Antibody Fv variants against a Chryseobacterium GIY-YIG nuclease family protein

A lysine on a helix near the target's C-terminus stands out at this site, because both antibody chains meet it. Nearby lie largely hydrophobic strands. The target is a GIY-YIG nuclease family protein from Chryseobacterium, possibly a single domain of it.

Target sequence: MCFCYILYSKSLDKYYVGSSCEDLQERLRKHLSNHKGYTSKTKDWIIVYFEEFPDKSSAYKRELQIKSWKSKIKILGLLKNSTG

Starting Fv: VH: EVQLLESGGGLVQPGGSLRLSCAASGFTFNYHVMSWVRQAPGKGLEWVSSIFTKVGVAYYADSVKGRFTISRDNSKNTLYLQMNSLRAEDTAVYYCARPKNKLSLYHNPLDVWGQGTTVTVSS VL: QAVLTQPASLSASPGASASLTCTLRSGISVGNYFIYWYQQKPGSPPQYLLRYYSDSDKQQGSGVPSRFSGSKDASANAGILLISGLQSEDEADYYCMITDGSDNVFGGGTKLTVL

Co-folded model of the target and the binder:
Amino acid sequence: MCFCYILYSKSLDKYYVGSSCEDLQERLRKHLSNHKGYTSKTKDWIIVYFEEFPDKSSAYKRELQIKSWKSKIKILGLLKNSTG
Amino acid sequence: EVQLLESGGGLVQPGGSLRLSCAASGFTFNYHVMSWVRQAPGKGLEWVSSIFTKVGVAYYADSVKGRFTISRDNSKNTLYLQMNSLRAEDTAVYYCARPKNKLSLYHNPLDVWGQGTTVTVSS
Amino acid sequence: QAVLTQPASLSASPGASASLTCTLRSGISVGNYFIYWYQQKPGSPPQYLLRYYSDSDKQQGSGVPSRFSGSKDASANAGILLISGLQSEDEADYYCMITDGSDNVFGGGTKLTVL
Repeated sequence: MCFCYILYSKSLDKYYVGSSCEDLQERLRKHLSNHKGYTSKTKDWIIVYFEEFPDKSSAYKRELQIKSWKSKIKILGLLKNSTG
Repeated sequence: EVQLLESGGGLVQPGGSLRLSCAASGFTFNYHVMSWVRQAPGKGLEWVSSIFTKVGVAYYADSVKGRFTISRDNSKNTLYLQMNSLRAEDTAVYYCARPKNKLSLYHNPLDVWGQGTTVTVSS
Repeated sequence: QAVLTQPASLSASPGASASLTCTLRSGISVGNYFIYWYQQKPGSPPQYLLRYYSDSDKQQGSGVPSRFSGSKDASANAGILLISGLQSEDEADYYCMITDGSDNVFGGGTKLTVL
């Protein structure tokens, strides 16, 4: 089981979109401990949303789709209107 | 019809523990984010905790962090709140609530509420 | 300093309108937040009424009459719940809420009396 997930940082007021077949809590722990990635700018990242996928290819395609929006407003639309 | 029914409230001494339960029916429980909200006597609403469906991701109000643990048993359609190190200020009616959106903990109004269960922390 | 401040009470006549305010603390701006509203009658749990961000981005709760509506007053840094055509059953406590990071924050509530 794989995931496409969205993190939010209150201090940066920014979203991060990722995908992984790892446990999401472990994946978040890795984001918070990584000194070189986009998410290394702060330690207040939280998981605010995720979708499940049968394989990594489909989760990654969803990640790329959401990233292609380049739009905080569209990400907010996803979060507030998600019915699963 | 969607229904939430809380139980497990009661009278407990400071420093004690209780576990609240919320029995859910009328919807696919294991697909939904769930929340607890409390209301002290004659006071307003205070969000306590929320939990995602599968991955054990949970968030807590600062007032309860480290003392309360939210959990769920999807096979029993039941949400739990384990309350430890109880204080007088934890005295409240505790509501189980279902947020409107299944998958989000953000921008998510509390759409369905139970009737509540009363916790009294008193010497 | 409370994040959300609501007046403790408000009175209005049947058939009139009531305007309930929810003021955000200094340092945050109402323009950046969805404002959620809940009604609670004595002895009952709260019920979700509506949310408001802008006139193009708002949502009525299921079964909530159209005489309930939301707005914002940017100069007062406040969300507004407007109840028009007041009826006796509108006598209740009203709570606003915002989401602030992982926190859900309620206002202190306003007791609306319909005389």

All structures and binding outcomes here are computed predictions, not measurements. Antibody residues are marked heavy or light and numbered sequentially along each chain, not by an antibody scheme. Each mutant is built on and compared with the parent sequence, the best design up to that point.

1. Heavy V55Y/V57H/S104W is strongly disfavored by the calculation. In the parent, heavy V55 sits against target F3, L24 and F50, heavy V57 against Q25 and I47, and heavy S104 hydrogen-bonds to the target L79 backbone. The mutant cannot be placed reliably. Every new side chain is larger, so crowding is plausible, but no single substitution can be blamed.

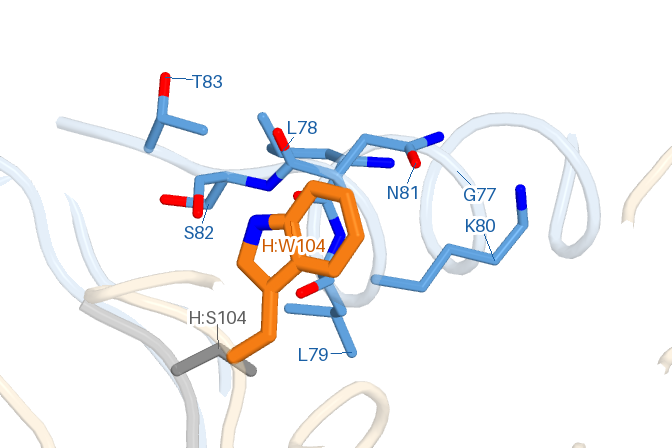
Heavy S104W, overlaid on the parent's pose beside target G77 to T83, with the old side chain gray, the new one orange and target residues blue. Each close-up shows one of several predicted models, with close polar atoms joined by dashes; the discussion ignores those that don't recur across predictions.

2. Heavy Y106W with light D57E is disfavored. Heavy Y106 normally rests on target Y8, V48 and L79, while light D57 forms a salt bridge with target K80. Both substitutions preserve the general chemistry and add size, which may spoil the fit, though the mutant's pose is too uncertain to tell.

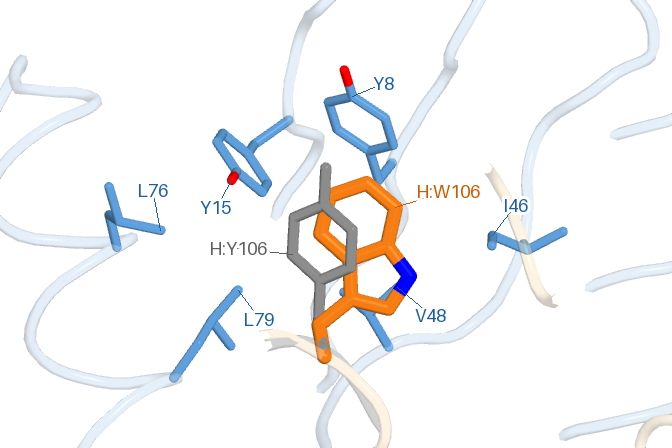
Heavy Y106W among target Y8, Y15, V48 and L79.

3. Heavy K54R with light F34D is strongly favored and becomes the parent sequence. In CDR-H2, the arginine keeps the salt bridge to target E52 and lies against F50. In CDR-L1, aspartate replaces an aromatic contact with target K80 by a salt bridge, and light R51, a like charge, stops pressing on that lysine. Better charge pairing and arginine's broad, flat end group may both contribute.

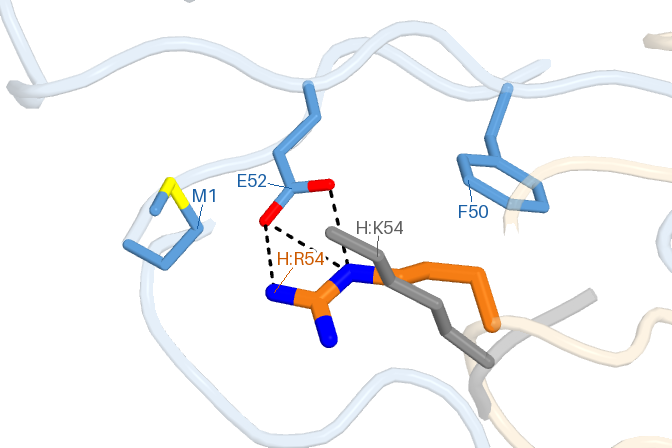
Heavy K54R beside target F50 and E52.

4. For heavy Y31I with light G101V, the calculation favors the parent. Heavy Y31 in CDR-H1 leans on target E52, whereas isoleucine finds no lasting partner. Light V101 in CDR-L3 makes fuller contact than glycine, against target Y8, K10 and I46. Either that gain fails to offset the lost tyrosine, or the loop may prefer glycine's flexibility.

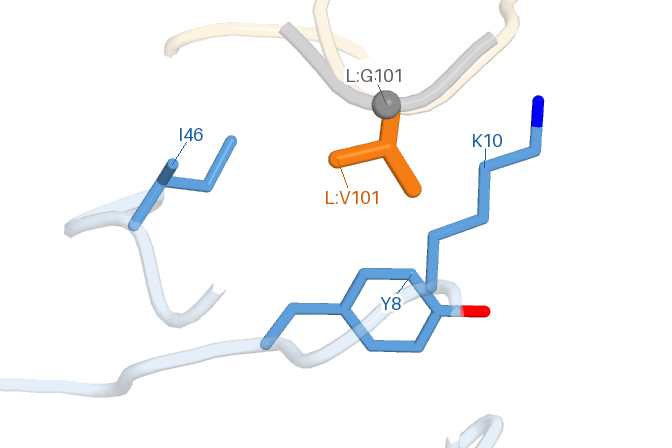
Light G101V facing target Y8, K10 and I46.

5. Heavy Y31L/S104Q with light G101Y is disfavored by a wide margin. Heavy position 31 again loses target E52, while light Y101 reaches target Y8 and K10. Heavy Q104 retains serine's hydrogen bond to the target L79 backbone, but heavy Y106 loses its own contact with L79. The longer glutamine may displace its neighbor, although the other substitutions could share the cost.

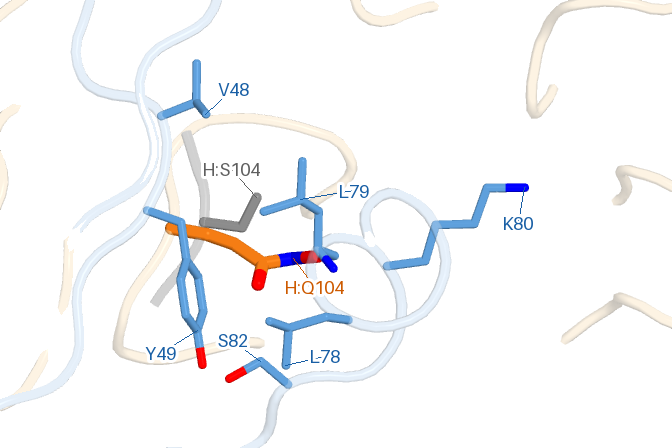
Heavy S104Q near target V48, Y49, L79 and K80.

6. Heavy F52Y/L103P comes out disfavored. The tyrosine adds hydrogen bonds to the backbone of target I47 and V48 but gives up nonpolar contact with V48. Proline shifts heavy position 103 from target Y49 to F50, and heavy S104 and L105 lose their packing against target L79 and V48. The new hydrogen bonds apparently do not repay a looser CDR-H3 or the burial of a hydroxyl.

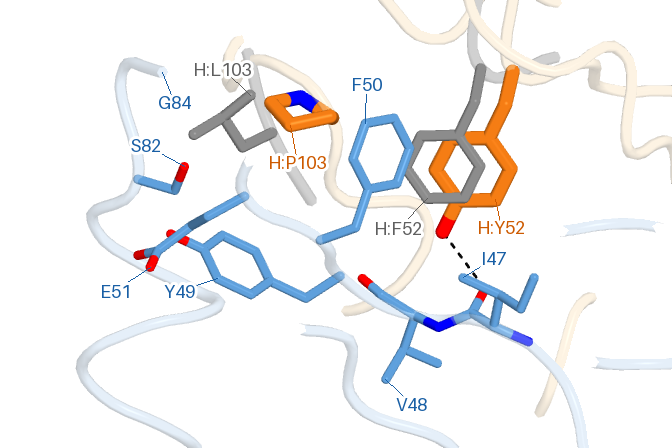
Heavy F52Y/L103P along target I47 to E51, with S82 and G84.

7. Heavy F52L/P99L/Y106L is favored by the calculation, and all three substitutions carry forward. Heavy L52 keeps target F50 but loses I47 and V48, and heavy L106 keeps target Y8 and V48 but loses L79. Neither residue at heavy 99 holds a stable target contact. The heavy K102 backbone gains a hydrogen bond to target S82, while heavy Y31, N101 and H107 shed some packing. These mostly lost contacts do not explain the gain, which might reflect a change in the shape of CDR-H3.

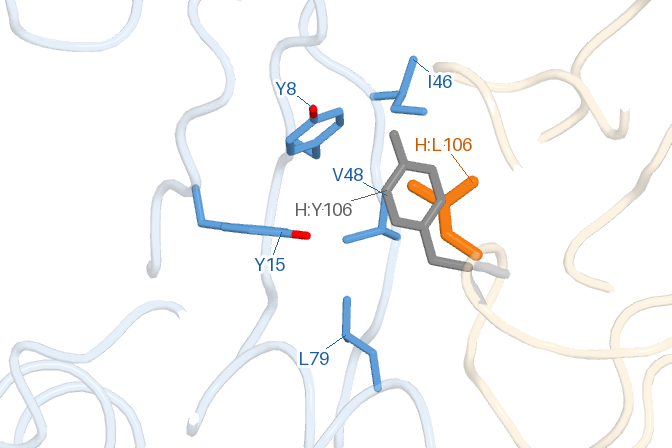
Heavy Y106L among target Y8, V48 and L79.

8. Heavy Y59M/L105T with light D57Q is heavily disfavored. Methionine loses both the ring contact with target I46 and the hydrogen bond to the I47 backbone. Heavy T105 keeps its backbone pairing with target V48 and adds a hydrogen bond to I47, but lacks leucine's hydrophobic contact. Neutral light Q57 only grazes target K80, leaving no salt bridge. Any of these losses could matter.

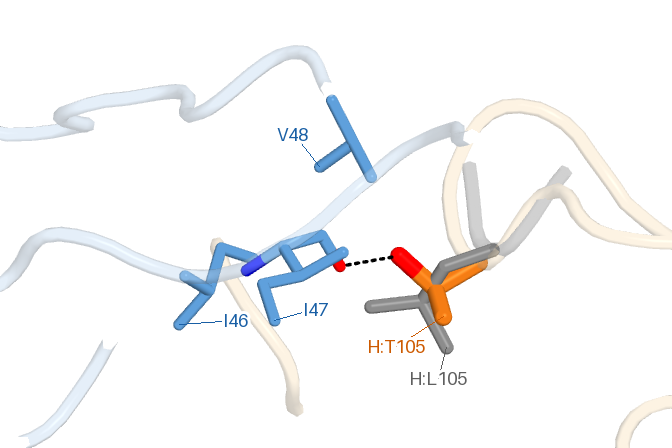
Heavy L105T beside target I46, I47 and V48.

9. With heavy R54K/N101G, the calculation strongly prefers the parent. Lysine contacts target F50 and E52 as arginine does, so the contacts reveal no cost there. Glycine removes the hydrogen bond from heavy N101 to the target K80 backbone and may make CDR-H3 too flexible. New contacts from heavy H107 and N108 to target K80 and L79 do not rescue the mutant.

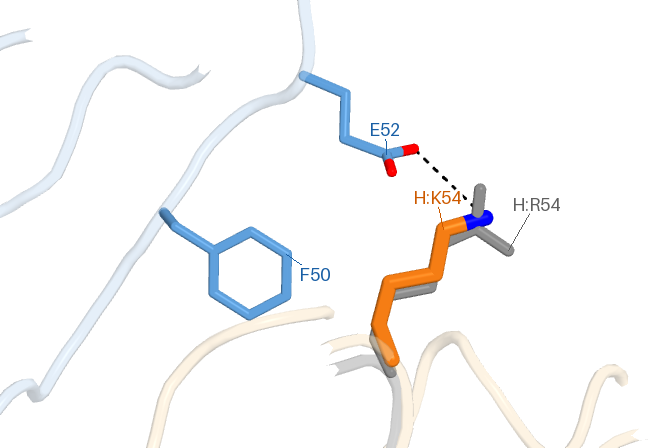
Heavy R54K next to target F50 and E52.

10. Heavy L52F with light Y53D is favored and is the new parent sequence. Phenylalanine again spans target I47, V48 and F50, where leucine reaches only F50, and heavy L103 gains backbone pairing with F50. In CDR-L2, aspartate turns a glancing contact with target K80 into a salt bridge. Fuller cover of the strand and added charge pairing are both plausible causes.

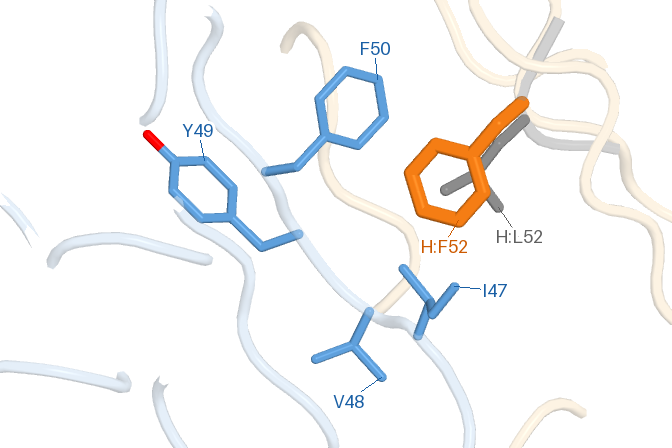
Heavy L52F over target I47, V48, Y49 and F50.

11. Heavy R54K/N101S/L105H is sharply disfavored. No dependable pose emerges, so only the parent's contacts offer clues: heavy R54 with target F50 and E52, heavy N101 with target K80 and N81, and heavy L105 with target V48. Serine may be too short for asparagine's hydrogen bond, and histidine may be too polar to sit well against valine.

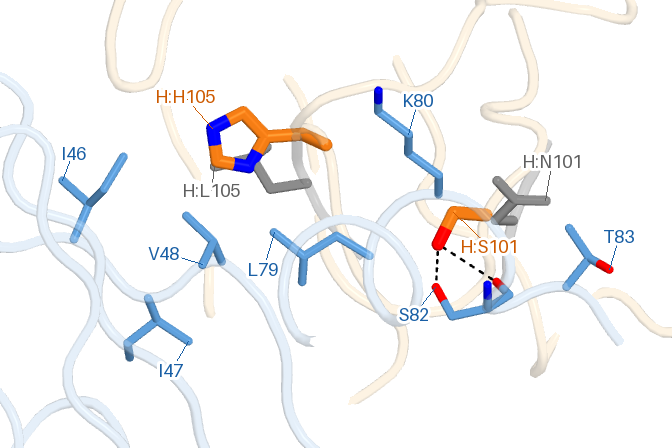
Heavy N101S/L105H with target I46 to V48, L79, K80 and S82.

12. Light D100Y/G101L is neither favored nor disfavored, and the parent stays. Tyrosine abandons the salt bridge with target K10, and leucine, like glycine, only brushes target Y8 and K10. Small contact shifts also appear in CDR-H3. The bridge to this loop lysine seems to contribute little.

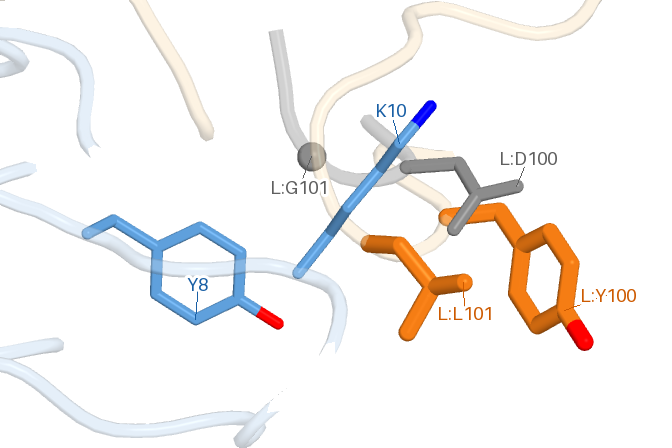
Light D100Y/G101L near target Y8 and K10, with the parent overlaid on the mutant's pose.

13. Heavy V57T/S104V comes out about level with the parent and is not kept. Threonine loosens the contact with target Q25 and I47. Heavy V104 exchanges the hydrogen bond to the target L79 backbone for nonpolar contact with Y49 and L79, while heavy N101 picks up a bond to that backbone. A compact side chain seems tolerable here, perhaps because a neighbor takes over the polar role.

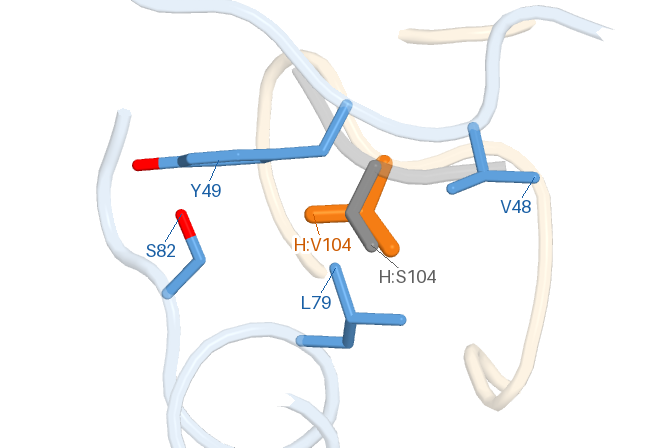
Heavy S104V among target V48, Y49, L79 and S82.

14. Heavy T53W/L103Y is disfavored by the calculation. Tryptophan reaches target F50 and E52 from a position that had no persistent contact. Heavy Y103, however, turns to target Y49, losing leucine's contacts with F50 and G84 and its backbone pairing with F50. That pairing may be worth more than the added aromatic surface.

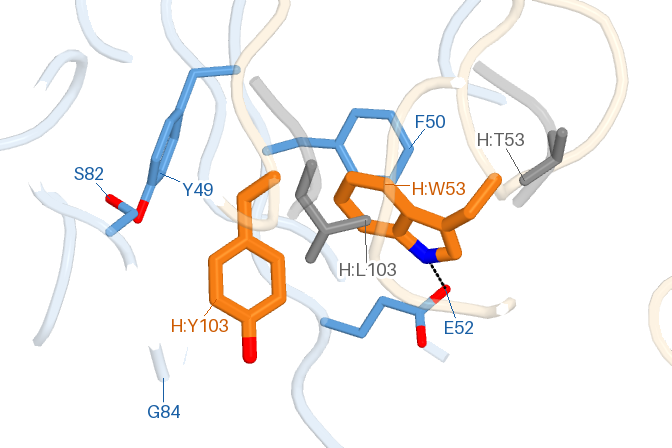
Heavy T53W/L103Y around target Y49, F50, E52 and G84.

15. Heavy H107Q with light D53L leaves the prediction essentially unchanged, so the parent stands. Glutamine retains histidine's contacts with target L76 and K80 but not L79. Leucine gives up the salt bridge to target K80. This bridge may be dispensable while light D34 and D57 remain, unless the glutamine masks its loss.

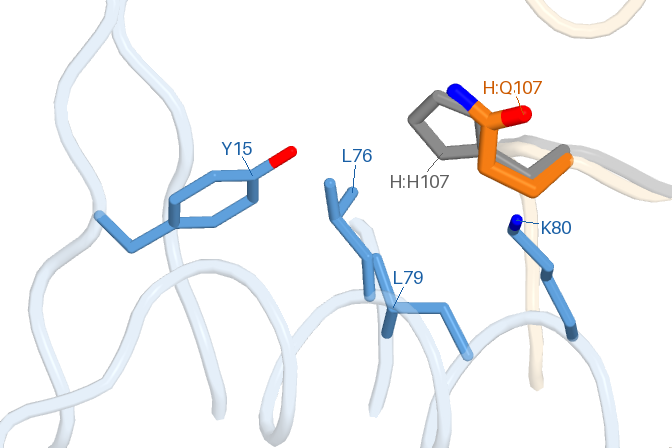
Heavy H107Q beside target Y15, L76, L79 and K80.

16. Heavy R54N with light D100Q/S102L is strongly disfavored. Short, neutral asparagine loses target F50 and E52, and heavy L103 loses its backbone pairing with F50. Light Q100 drops the bridge to target K10, while light L102 settles more closely on target I46. Since mutant 12 tolerates losing the K10 bridge, heavy R54N is the likelier cause, though it is not tested alone.

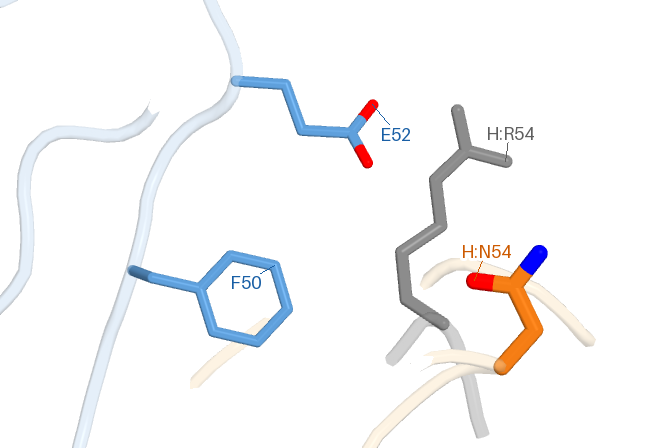
Heavy R54N with target F50 and E52.

The best design overall is mutant 10, which differs from the start by heavy K54R/P99L/Y106L and light F34D/Y53D. The calculation strongly favors it over the start and models its interface with confidence.

Final Fv: VH: EVQLLESGGGLVQPGGSLRLSCAASGFTFNYHVMSWVRQAPGKGLEWVSSIFTRVGVAYYADSVKGRFTISRDNSKNTLYLQMNSLRAEDTAVYYCARLKNKLSLLHNPLDVWGQGTTVTVSS VL: QAVLTQPASLSASPGASASLTCTLRSGISVGNYDIYWYQQKPGSPPQYLLRYDSDSDKQQGSGVPSRFSGSKDASANAGILLISGLQSEDEADYYCMITDGSDNVFGGGTKLTVL

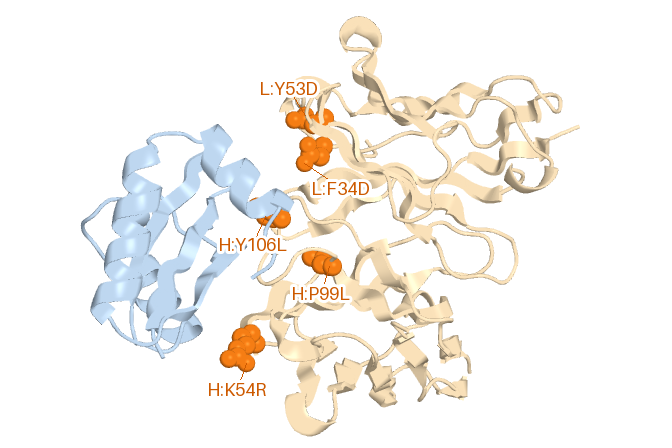
The whole final complex, with the target pale blue, the binder pale orange and side chains that differ from the start as orange spheres.

Because every mutant combines substitutions, the preferences of individual positions are inferences. Around target K80, the predictions favor acidic side chains at light 34 and 57, with aspartate at light 53 apparently optional, and asparagine at heavy 101 to reach the backbone. At target F50 and E52 they favor arginine at heavy 54.

Along the target strand from I46 to F50, they favor hydrophobic cover combined with backbone hydrogen bonds: phenylalanine at heavy 52, valine at heavy 55, tyrosine at heavy 59, and leucines at heavy 103 and 105, whose backbones pair with the strand. Heavy 104 suits a small side chain, and leucine serves at heavy 106 alongside heavy L99. Light 100 and heavy 107 appear more forgiving.

The predictions weigh against designs that put bulky residues at heavy 55, 57 and 104, disturb the CDR-H3 contacts with the strand, or give up the charge pair with target E52. An added contact or hydrogen bond does not by itself ensure better predicted binding.